# Binding a nucleotidyltransferase domain protein from Enterococcus faecalis: worked questions

The target is a nucleotidyltransferase domain-containing protein from the bacterium Enterococcus faecalis; the sequence shown may be one domain of it. The binder is a minibinder of 70 residues. Every structure and every outcome below is computed; none is measured.

Target sequence: MTGGKTEVNNFEEIINCINNQQKNKVVSVYLTGSRLYGFNQENSDYDLKVYVLPTIEDIALNRMVSKQINVGINNVDKVDIKDIRYQYSELTKPNFGSLHLLELPVYGEMLFSKKSIEAAFKSGKKNLLLSLLGTFRSRQKIEGTKENAHLYFLLETAKFWWENDPVFHYFQTDKAKELAKSCVEYRNGKSVNRSEWISESDALFEEIVKNKNNNKKQADYVSYEFLKVVERMLKNIGQEG

Starting binder sequence: MRFDRSPAVGIVGNLARRLRQDGDDELADELEEARAAVRSASPSDMEPALARLRRVLIRVAPRLRERPRR

Predicted structure:
């Protein structure tokens, strides 16, 4: 059982629906959620994050586009629409909501190079891991086998990345696939002692917080590449005017 | 240098800051004035204000490509 793909026919229909409901031009669409992580069921939702261009009015009035729209096509219920400027934020402060950026978009184009994305995740690893473990803490009392799978994913990913740097295509690695198989077992009802996981999560969180090592090398590539993205946006506005 | 994500600065503010760092103070002033005109525009003034900002932004785009940091 593997996730992470949407058939071309389904995808074009979804994009048409998005284009009919809003005016910001779609740049890229990413798959996230359990289909990205690899422990989805066959009928699981497709969780999509859509990046769009701001209009000149959005830019002038400093309006950051962020909204959710209903699609209701196949297994896609709602999609999150975000301004491409959010992608810069997600790379300068990586978090649980940024994981999809370690993979290729399922539609459209990448705005940042693989090298810049890796550098950004490496540079922001502390914030990323604290976000994973913070999410674990916020959800640890929610019962169910699906939640067990998500909790295990959060904990074990944080444990692995504490000792290893995130890489582009992480979810294609043998390590991520092994973890996904374990997550599927929990989703299918493997029993768990959550108090053990909670203890591990708390201990790791404390260890990470105590670590005073700062990745002071800011990934200047992210800022430079975002300037190129802005340049492309400005040229497109000029062509339309 | 990193983009300042605060609402008070925004993308125009970051572009203006970059232009000044590169010595393009005049274009940076034009950019900030054009944005200010949009922010203060009445409904009847909005289209002209956006057109003005668009023209300035077209001039800004080539200044961003592969510029040296120093």
């Amino acid at each position: 059982m593997t996730g992470g793909k949407t058939e071309v026919n389904n995808f074009e229909e979804i994009i048409n629906c998005i284009n009919n409901q809003q005016k910001n031009k779609v740049v890229s669409v990413y798959l996230t959620g359990s289909r990205l992580y690899g422990f989805n069921q066959e009928n699981s939702d497709y969780d999509l994050k859509v990046y769009v261009l701001p209009t000149i009015e959005d830019i002038a009035l400093n309006r950051m586009v962020s909204k959710q729209i209903n699609v209701g096509i196949n297994n896609v219920d709602k999609v999150d629409i975000k301004d491409i400027r959010y992608q810069y934020s997600e790379l300068t402060k990586p978090n649980f909501g940024s994981l999809h950026l370690l993979e290729l978009p399922v539609y459209g184009e990448m705005l940042f190079s693989k090298k810049s994305i890796e550098a950004a995740f490496k540079s922001g690893k502390k914030n990323l891991l604290l976000s994973l473990l913070g999410t674990f803490r916020s959800r640890q009392k929610i019962e169910g086998t699906k939640e067990n799978a998500h909790l295990y994913f959060l904990l074990e990913t944080a444990k692995f990345w504490w000792e290893n740097d995130p890489v582009f295509h992480y979810f294609q690695t043998d390590k991520a696939k092994e973890l996904a198989k374990s997550c599927v077992e929990y989703r299918n009802g493997k029993s768990v002692n959550r108090s053990e996981w909670i203890s591990e999560s708390d201990a790791l969180f404390e260890e990470i917080v105590k670590n005073k090592n700062n990745n002071k090398k800011q990934a200047d590539y992210v800022s430079y590449e975002f300037l190129k993205v802005v340049e492309r946006m400005l040229k497109n506005i000029g062509q339309e005017g | 240098m990193r983009f300042d994500r605060s609402p008070a600065v925004g993308i125009v503010g970051n572009l203006a800051r970059r232009l000044r760092q590169d010595g393009d103070d005049e274009l940076a002033d034009e950019l900030e004035e054009a944005r200010a005109a949009v922010r203060s525009a009445s409904p009847s003034d909005m289209e002209p204000a956006l057109a003005r900002l668009r023209r300035v932004l077209i001039r800004v785009a080539p200044r961003l490509r592969e510029r040296p940091r120093r």

The site on the target is mostly helical. One part runs from Ile56 to Met64, a second holds Arg85, Tyr86, Tyr88 and Ser89, and a third stretches from Tyr224 to Gly238. Much of it is greasy (Ile56, Ile59, Leu227, Val230, Leu234), with charges at Arg85, Glu231 and Lys235.

The binder meets it with an N-terminal loop and three helices. In the modelled start, Phe3 lies against the target's Tyr88, Phe226 and Leu227, Ile11 on helix 1 covers Ile59, Arg85, Phe226 and Val230, and helix 3 supplies Leu50, Leu53, Arg54, Leu57, Ile58 and Ala61. This is the first template. Each trial mutates the current template, which changes only when a variant is predicted to be better.

## Trial 1: Met1Asp and Arg5Gln

Q: Could you be kind and say whether, after Met1Asp and Arg5Gln in the N-terminal loop, the binder attaches to the target better than before?

A: No, it is predicted to attach about as before, and the template stays. Met1 only grazes the target's Ser223, and Arg5 makes slight contact with Tyr88, Ser89, Thr92 and Lys93. Asp1 and Gln5 hold no lasting contact. Little was there to lose, which probably explains the small effect.

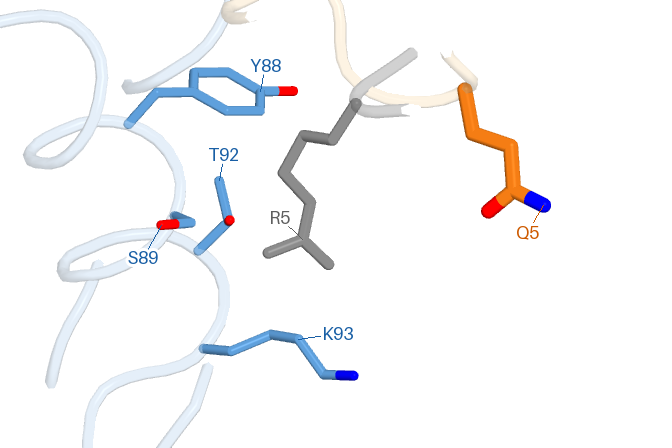
Arg5Gln beside the target's Tyr88, Ser89, Thr92 and Lys93, with the old side chain gray, the new one orange and the target's residues blue. These views use one predicted model apiece and draw its polar contacts as dashes; only those that persist from model to model count as bonds in the text.

## Trial 2: Arg2Lys and Ala61Val

Q: I'm deciding whether to order the Arg2Lys, Ala61Val variant of this binder. Does it bind the target better or worse than the template?

A: Neither; predicted binding is about the same, and the template stays. Arg2, in the loop, has only passing contact with the target, and Lys2 has none that lasts. On helix 3, Ala61 rests on the target's Leu234, while the larger Val61 reaches Glu231 as well. Phe3 loses its contact with Leu227, which may offset that gain.

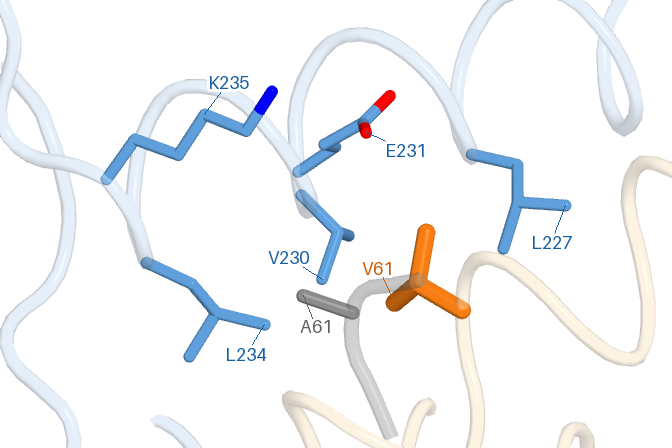
Ala61Val beside the target's Leu227, Val230, Glu231, Leu234 and Lys235.

## Trial 3: Ser6Asp and Pro7Ala

Q: Relative to the template, would Ser6Asp and Pro7Ala, neighbours in the N-terminal loop, be expected to raise or lower binding to the target?

A: Lower it, most likely, and by a large margin; the template stays. Neither Ser6 nor Pro7 has a steady contact with the target beforehand, so lost contacts don't explain the drop. The variant gives no trustworthy docked arrangement to inspect. Losing proline's stiffness may unsettle the loop, but the added negative charge came with it, and the two can't be separated.

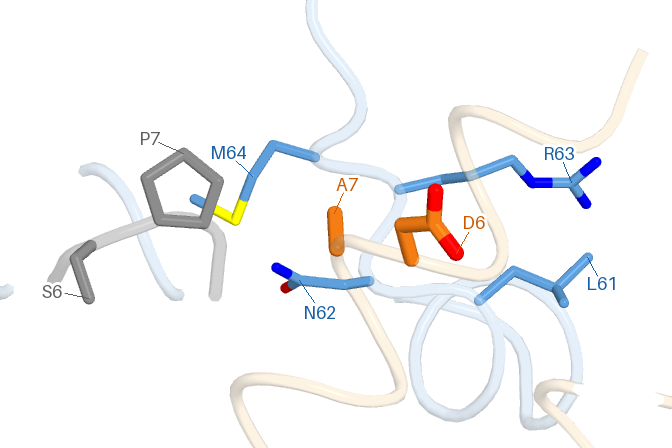
Ser6Asp and Pro7Ala, with the variant laid onto the earlier design's pose, near the target's Leu61, Asn62, Arg63 and Met64.

## Trial 4: Ala8Ser and Leu50Val

Q: Would you expect Ala8Ser, in the loop, and Leu50Val, on helix 3, to help this binder engage the target?

A: No, predicted engagement seems unaffected, and the template stays. Ala8 has a fleeting contact with the target's Asn62, which Ser8 does not keep. Val50 covers Ile56 and Glu57 just as Leu50 does. Both side chains are greasy, so the slightly smaller one probably serves here.

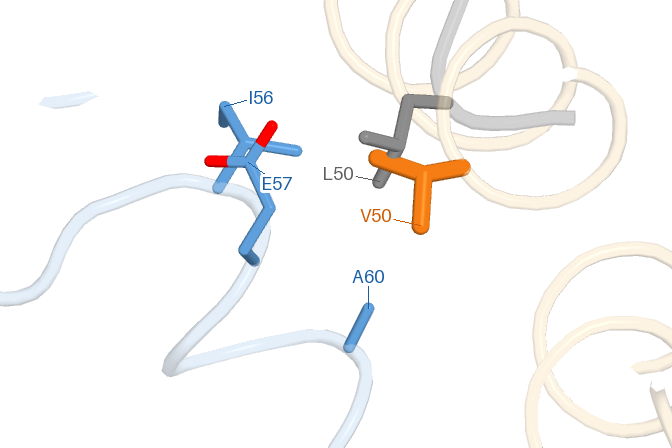
Leu50Val beside the target's Ile56, Glu57 and Ala60.

## Trial 5: Ala8Gly and Glu66Tyr

Q: Could you be kind and say whether, after Ala8Gly in the loop and Glu66Tyr on helix 3, the binder attaches to the target better than before?

A: No, about as before by prediction, so the template stays. Gly8 keeps the same faint touch on the target's Asn62 that Ala8 has. Glu66 brushes Tyr224, and Tyr66 finds no steady partner. Phe3 and Ile11 gain contacts with Val230 and Met233, yet the predicted ranking doesn't move, and the contacts don't say why.

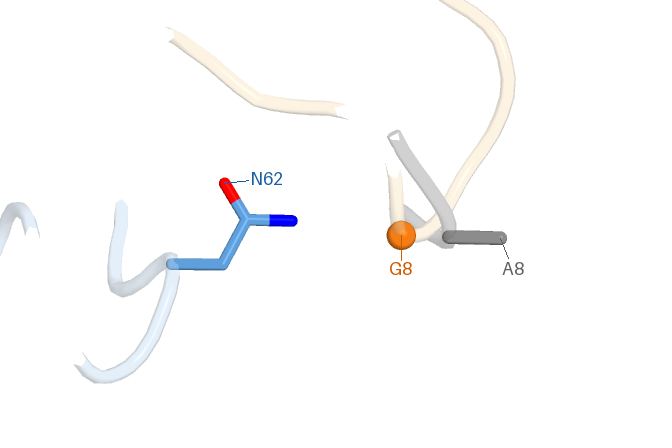
Ala8Gly beside the target's Asn62.

## Trial 6: Arg35Gln and Arg54Ile

Q: I'm deciding whether to order the Arg35Gln, Arg54Ile variant of this binder. Does it bind the target better or worse than the template?

A: Worse; predicted binding drops sharply, and the template stays. Arg35, on helix 2, lies along the target's Ala60, and Arg54, on helix 3, lies along Ile56 and Ile237. The model offers no dependable pose for the variant, so its new contacts are unknown. Two positive charges vanish together, which may matter, but the trial can't say which loss counts.

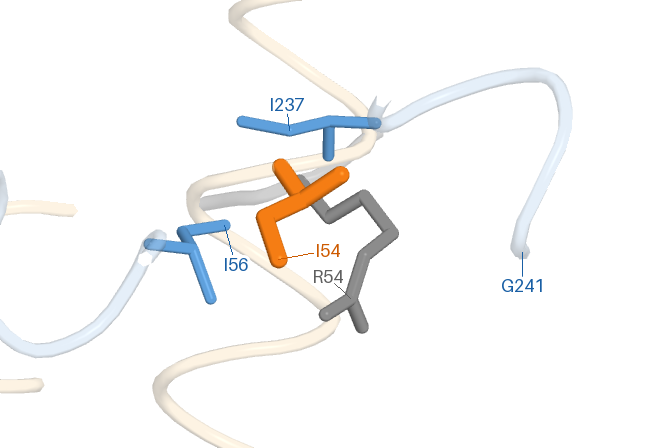
Arg54Ile, with the variant laid onto the earlier design's pose, near the target's Ile56, Ile237 and Gly241.

## Trial 7: Arg54Trp and Ile58Phe

Q: Relative to the template, would Arg54Trp and Ile58Phe, both on helix 3, be expected to raise or lower binding to the target?

A: Lower it, most likely, and by a lot; the template stays. Arg54 covers the target's Ile56 and Ile237, and Ile58 sits against Gly238. Again the variant has no pose reliable enough to read. Two bulky aromatic rings may be too large for this stretch, though either mutation could be responsible.

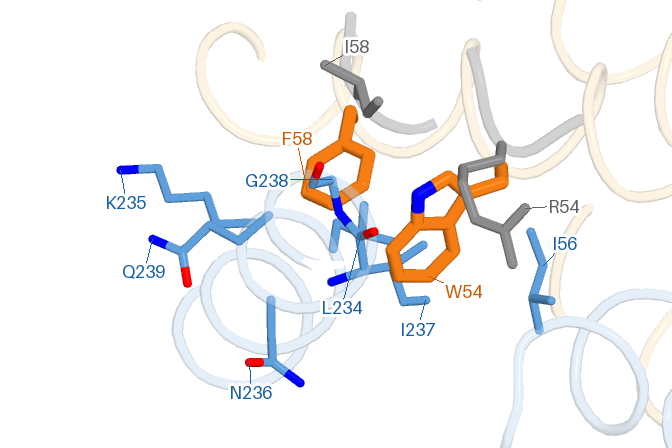
Arg54Trp and Ile58Phe, with the variant laid onto the earlier design's pose, near the target's Ile56, Leu234, Lys235, Asn236, Ile237, Gly238 and Gln239.

## Trial 8: Gly10Asn and Ala61Val

Q: Would you expect Gly10Asn, at the end of the loop, and Ala61Val, on helix 3, to help this binder engage the target?

A: Yes, it should help, by prediction, and the variant becomes the template with both mutations. Gly10 has only a light touch on the target's Asn62; Asn10 lies against it and hydrogen-bonds to it, one polar side chain meeting another. Val61 now covers Leu227 and Glu231. The binder also shifts on the target, and Val9 gains Met64 and a backbone hydrogen bond to Arg85. Ala61Val made no difference beside Arg2Lys, which hints that Asn10 matters more, without proving it.

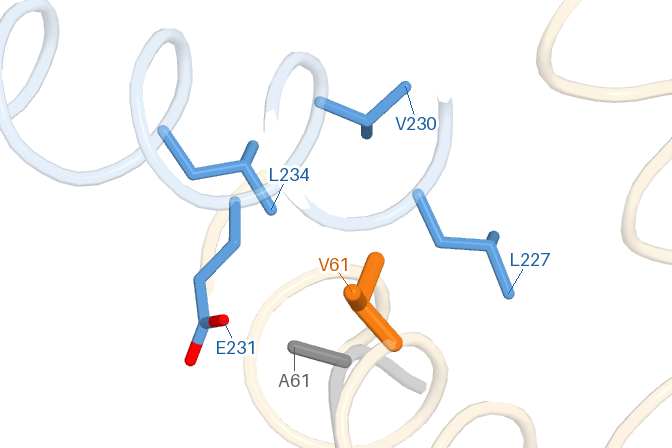
Ala61Val, with the old binder laid onto the new pose, near the target's Leu227, Val230, Glu231 and Leu234.

## Trial 9: Val9Gly and Arg35Lys

Q: Could you be kind and say whether, after Val9Gly in the loop and Arg35Lys on helix 2, the binder attaches to the target better than before?

A: No, it is predicted to attach far less well, and the template stays. Val9 covers the target's Asn62 and Met64, and Arg35 covers Ala60. No believable pose emerges for the variant. Gly9 has no side chain to cover anything, a plausible cause, but Arg35 changes too, so the blame stays shared.

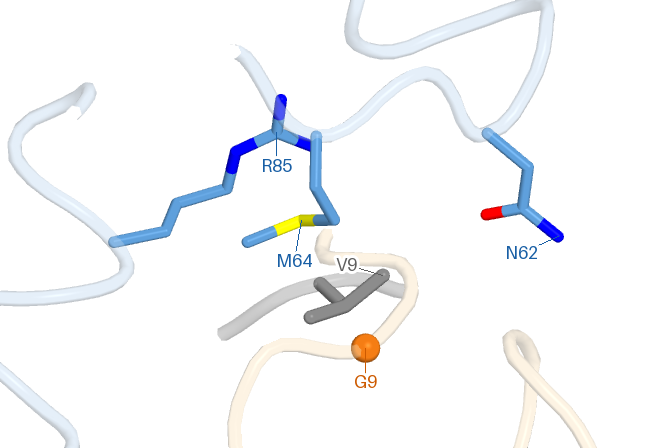
Val9Gly beside the target's Asn62, Met64 and Arg85.

## Trial 10: Val9Arg and Pro62Arg

Q: I'm deciding whether to order the Val9Arg, Pro62Arg variant of this binder. Does it bind the target better or worse than the template?

A: Better; predicted binding improves, and both mutations enter the template. Arg9 keeps everything Val9 has: contact with the target's Asn62 and Met64, and the backbone hydrogen bond to Arg85. On helix 3, Pro62 barely reaches Glu231, whereas Arg62 forms a salt bridge with it, despite the like charge of nearby Lys235. That pairing of opposite charges is the clearest new contact, though the trial doesn't isolate it.

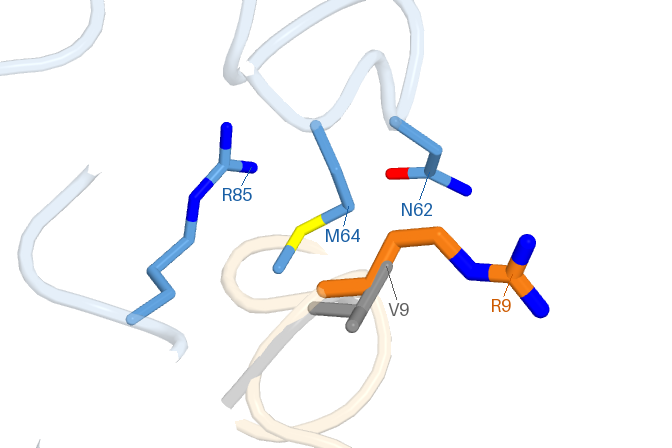
Val9Arg beside the target's Asn62, Met64 and Arg85.

## Trial 11: Arg39Ser and Arg69Asn

Q: Relative to the template, would Arg39Ser, on helix 2, and Arg69Asn, near the C-terminus, be expected to raise or lower binding to the target?

A: Neither; it would likely leave binding unchanged, and the template stays. Arg39's side chain hydrogen-bonds to the backbone of the target's Ala60, while the shorter Ser39 only skims Leu61. Arg69 has no steady contact, and Asn69 just grazes Tyr224. The Arg39 hydrogen bond seems to be worth little in the prediction.

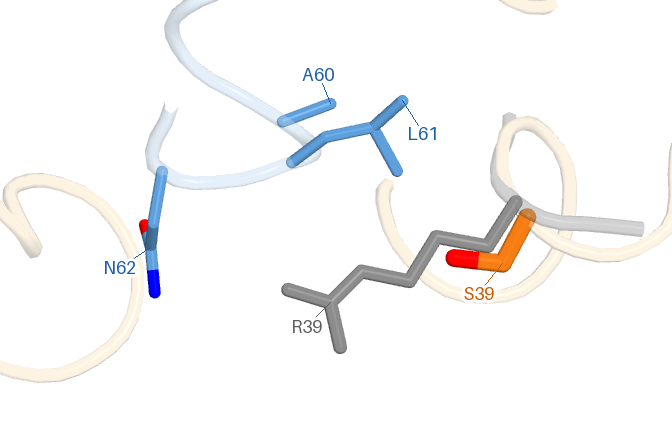
Arg39Ser beside the target's Ala60, Leu61 and Asn62.

## Trial 12: Met1Tyr and Ile11Leu

Q: Would you expect Met1Tyr, in the loop, and Ile11Leu, on helix 1, to help this binder engage the target?

A: Yes, it should help, by prediction, and both mutations join the template. Residue 1 has no steady contact with the target as Met or as Tyr. Ile11 lies on Ile59 and Arg85; Leu11 keeps Ile59 and exchanges Arg85 for Val230. Greasy against greasy is a sensible match, so Leu11 is the likelier contributor, but the two mutations aren't tested apart.

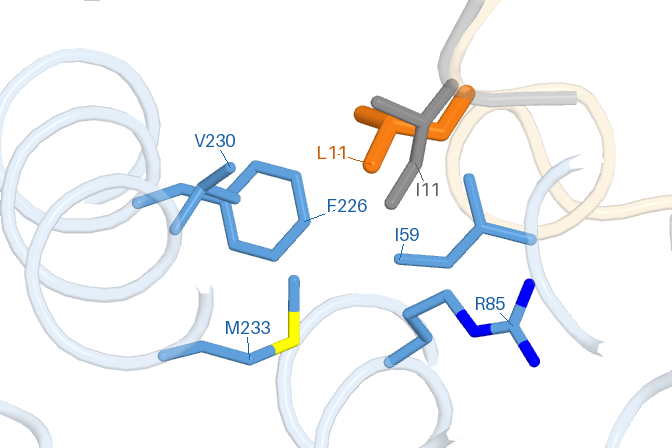
Ile11Leu beside the target's Ile59, Arg85, Phe226, Val230 and Met233.

## Trial 13: Val12Pro and Arg54Lys

Q: Could you be kind and say whether, after Val12Pro on helix 1 and Arg54Lys on helix 3, the binder attaches to the target better than before?

A: No, about as before by prediction, and the template stays. Pro12 rests on the target's Ile59, which Val12 only brushes. Arg54 covers Ile56 and Gly238 and hydrogen-bonds to the backbone of Leu234 and Lys235; Lys54 keeps only Ile56. Lys54 does retain the positive charge, which may be why the change is tolerated.

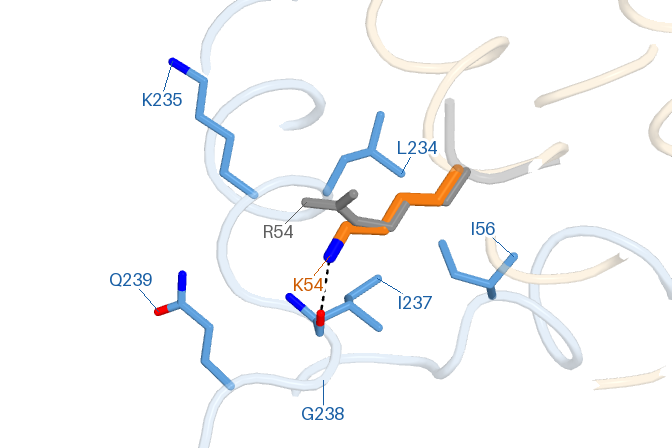
Arg54Lys beside the target's Ile56, Leu234, Lys235, Ile237, Gly238 and Gln239.

## Trial 14: Asp4Asn and Arg54Lys

Q: I'm deciding whether to order the Asp4Asn, Arg54Lys variant of this binder. Does it bind the target better or worse than the template?

A: Neither, it's predicted to be about the same, and the template stays. Residue 4, in the loop, has no steady contact with the target before or after. This time Lys54 covers Ile56 and hydrogen-bonds to the backbone of Ile237, replacing the bonds Arg54 makes to Leu234 and Lys235.

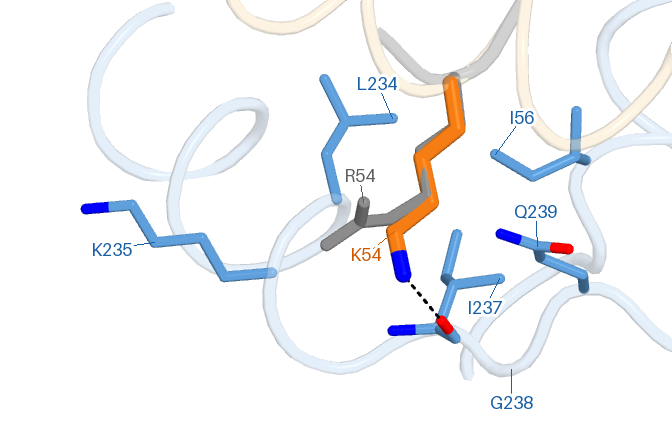
Arg54Lys, here alongside Asp4Asn, near the target's Ile56, Leu234, Lys235, Ile237, Gly238 and Gln239.

## Trial 15: Arg54Lys and Leu57Met

Q: Relative to the template, would Arg54Lys and Leu57Met, both on helix 3, be expected to raise or lower binding to the target?

A: Neither; it would likely leave binding unchanged, and the template stays. Lys54 again keeps Ile56 and gives up the hydrogen bonds. Leu57 sits on the target's Leu234, and Met57, also greasy, covers Ile59 too. That extra contact brings no predicted gain.

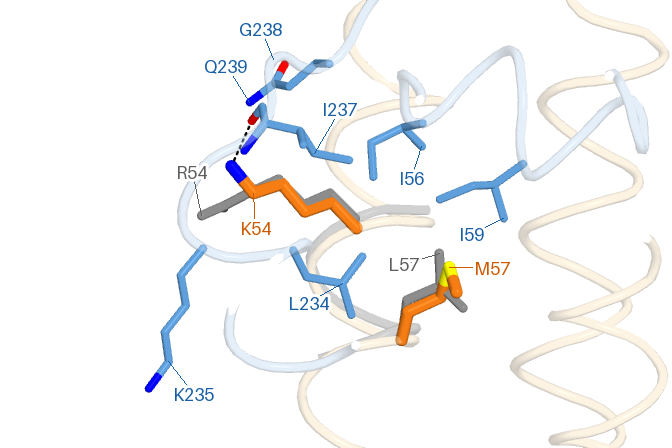
Arg54Lys and Leu57Met beside the target's Ile56, Ile59, Leu234, Lys235, Ile237, Gly238 and Gln239.

## Trial 16: Tyr1Leu and Arg39Lys

Q: Would you expect Tyr1Leu, in the loop, and Arg39Lys, on helix 2, to help this binder engage the target?

A: No, predicted engagement seems unaffected, and the template stays. Leu1, like Tyr1, has no steady contact with the target. Lys39 gives up the hydrogen bond to the backbone of Ala60 and lies on Leu61 instead.

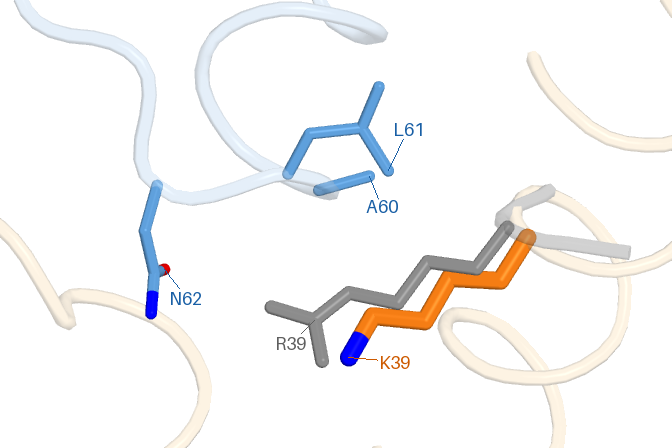
Arg39Lys beside the target's Ala60, Leu61 and Asn62.

## Trial 17: Asn14Ser and Arg39Val

Q: Could you be kind and say whether, after Asn14Ser on helix 1 and Arg39Val on helix 2, the binder attaches to the target better than before?

A: No, about as before by prediction, and the template stays. Residue 14 has no steady contact either way. Val39 only grazes the target's Ala60 and Leu61, but Arg35 picks up a hydrogen bond to the backbone of Ala60, which may make up for the one Arg39 loses.

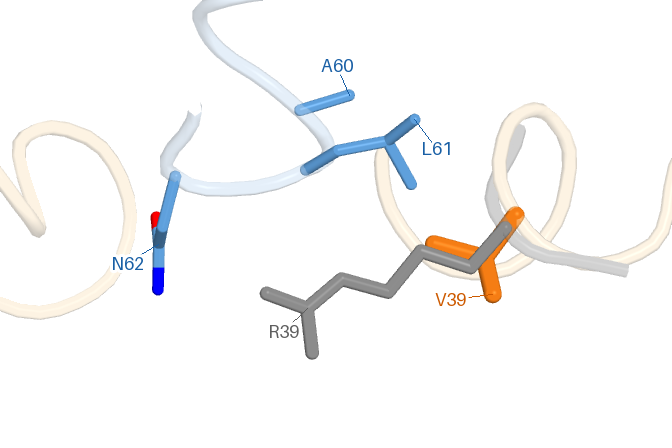
Arg39Val beside the target's Ala60, Leu61 and Asn62.

## Trial 18: Phe3Gln and Ala8Ser

Q: I'm deciding whether to order the Phe3Gln, Ala8Ser variant of this binder. Does it bind the target better or worse than the template?

A: Neither, it's predicted to be about the same, and the template stays. In this pose Phe3 only brushes the target's Tyr86, so Gln3 gives up little. Ala8 lies on Arg85, Tyr88 and Phe226; Ser8 loses Phe226 but gains hydrogen bonds to Ser89 and to the backbone of Arg85. Polar gains and greasy losses may roughly cancel.

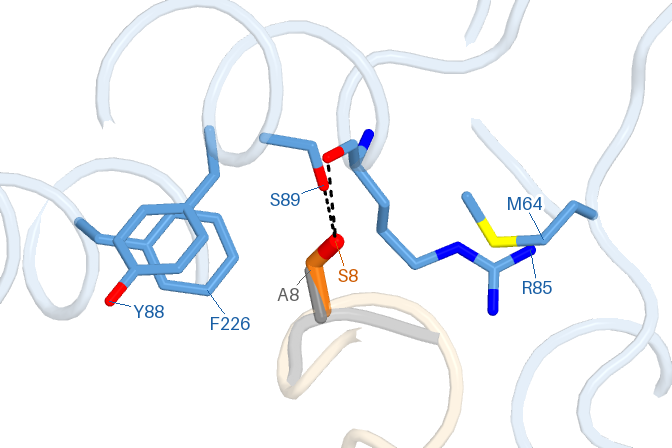
Ala8Ser beside the target's Met64, Arg85, Tyr88, Ser89 and Phe226.

## The best design

The best design is the template set in trial 12. It carries Met1Tyr, Val9Arg, Gly10Asn, Ile11Leu, Ala61Val and Pro62Arg, and is predicted to bind far better than the start. Whether it really binds is unknown.

Final binder sequence: YRFDRSPARNLVGNLARRLRQDGDDELADELEEARAAVRSASPSDMEPALARLRRVLIRVVRRLRERPRR

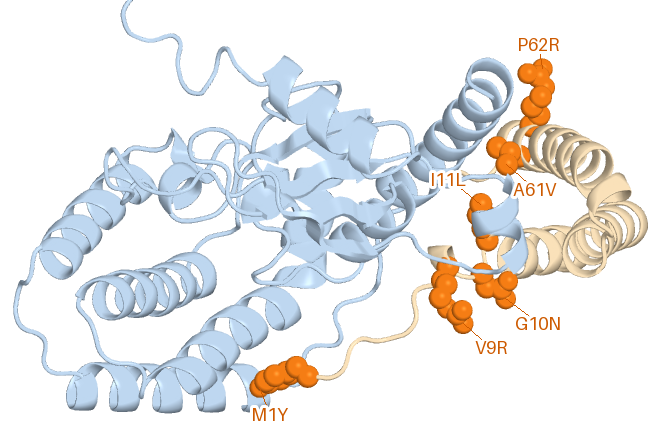
The whole final complex, with the target pale blue, the binder pale orange and the side chains that differ from the start as orange spheres.

## What this target wants from a binder

The predictions favor a greasy face on the helices. Leu11 meets the target's Ile59 and Val230, Val38 and Leu53 meet Ala60, and Leu57, Ile58 and Val61 cover the ridge around Leu227, Val230 and Leu234. Modest swaps within this class, Leu50Val and Leu57Met, are tolerated.

They also favor polar or charged side chains at particular spots: Asn10 facing the target's Asn62, and Arg62 facing Glu231. At position 9, Arg does well and Gly appears in a failing pair, so a side chain that covers Asn62 and Met64 looks wise. Each of these mutations came with a partner, so the credit is provisional.

Arg35 is best left alone, since both variants that change it fare far worse, though never by its change alone. At position 54, Lys stands in for Arg in three trials, while Ile and Trp appear only in failing pairs; a long, positively charged side chain is the safer choice. Ser6 and Pro7 also merit caution, as changing them together is predicted to be very costly.

Position 39 accepts Ser, Lys or Val, and position 8 accepts Gly or Ser, with little predicted change. Positions 1 and 4 have no steady contact in the final design and offer little to aim at directly.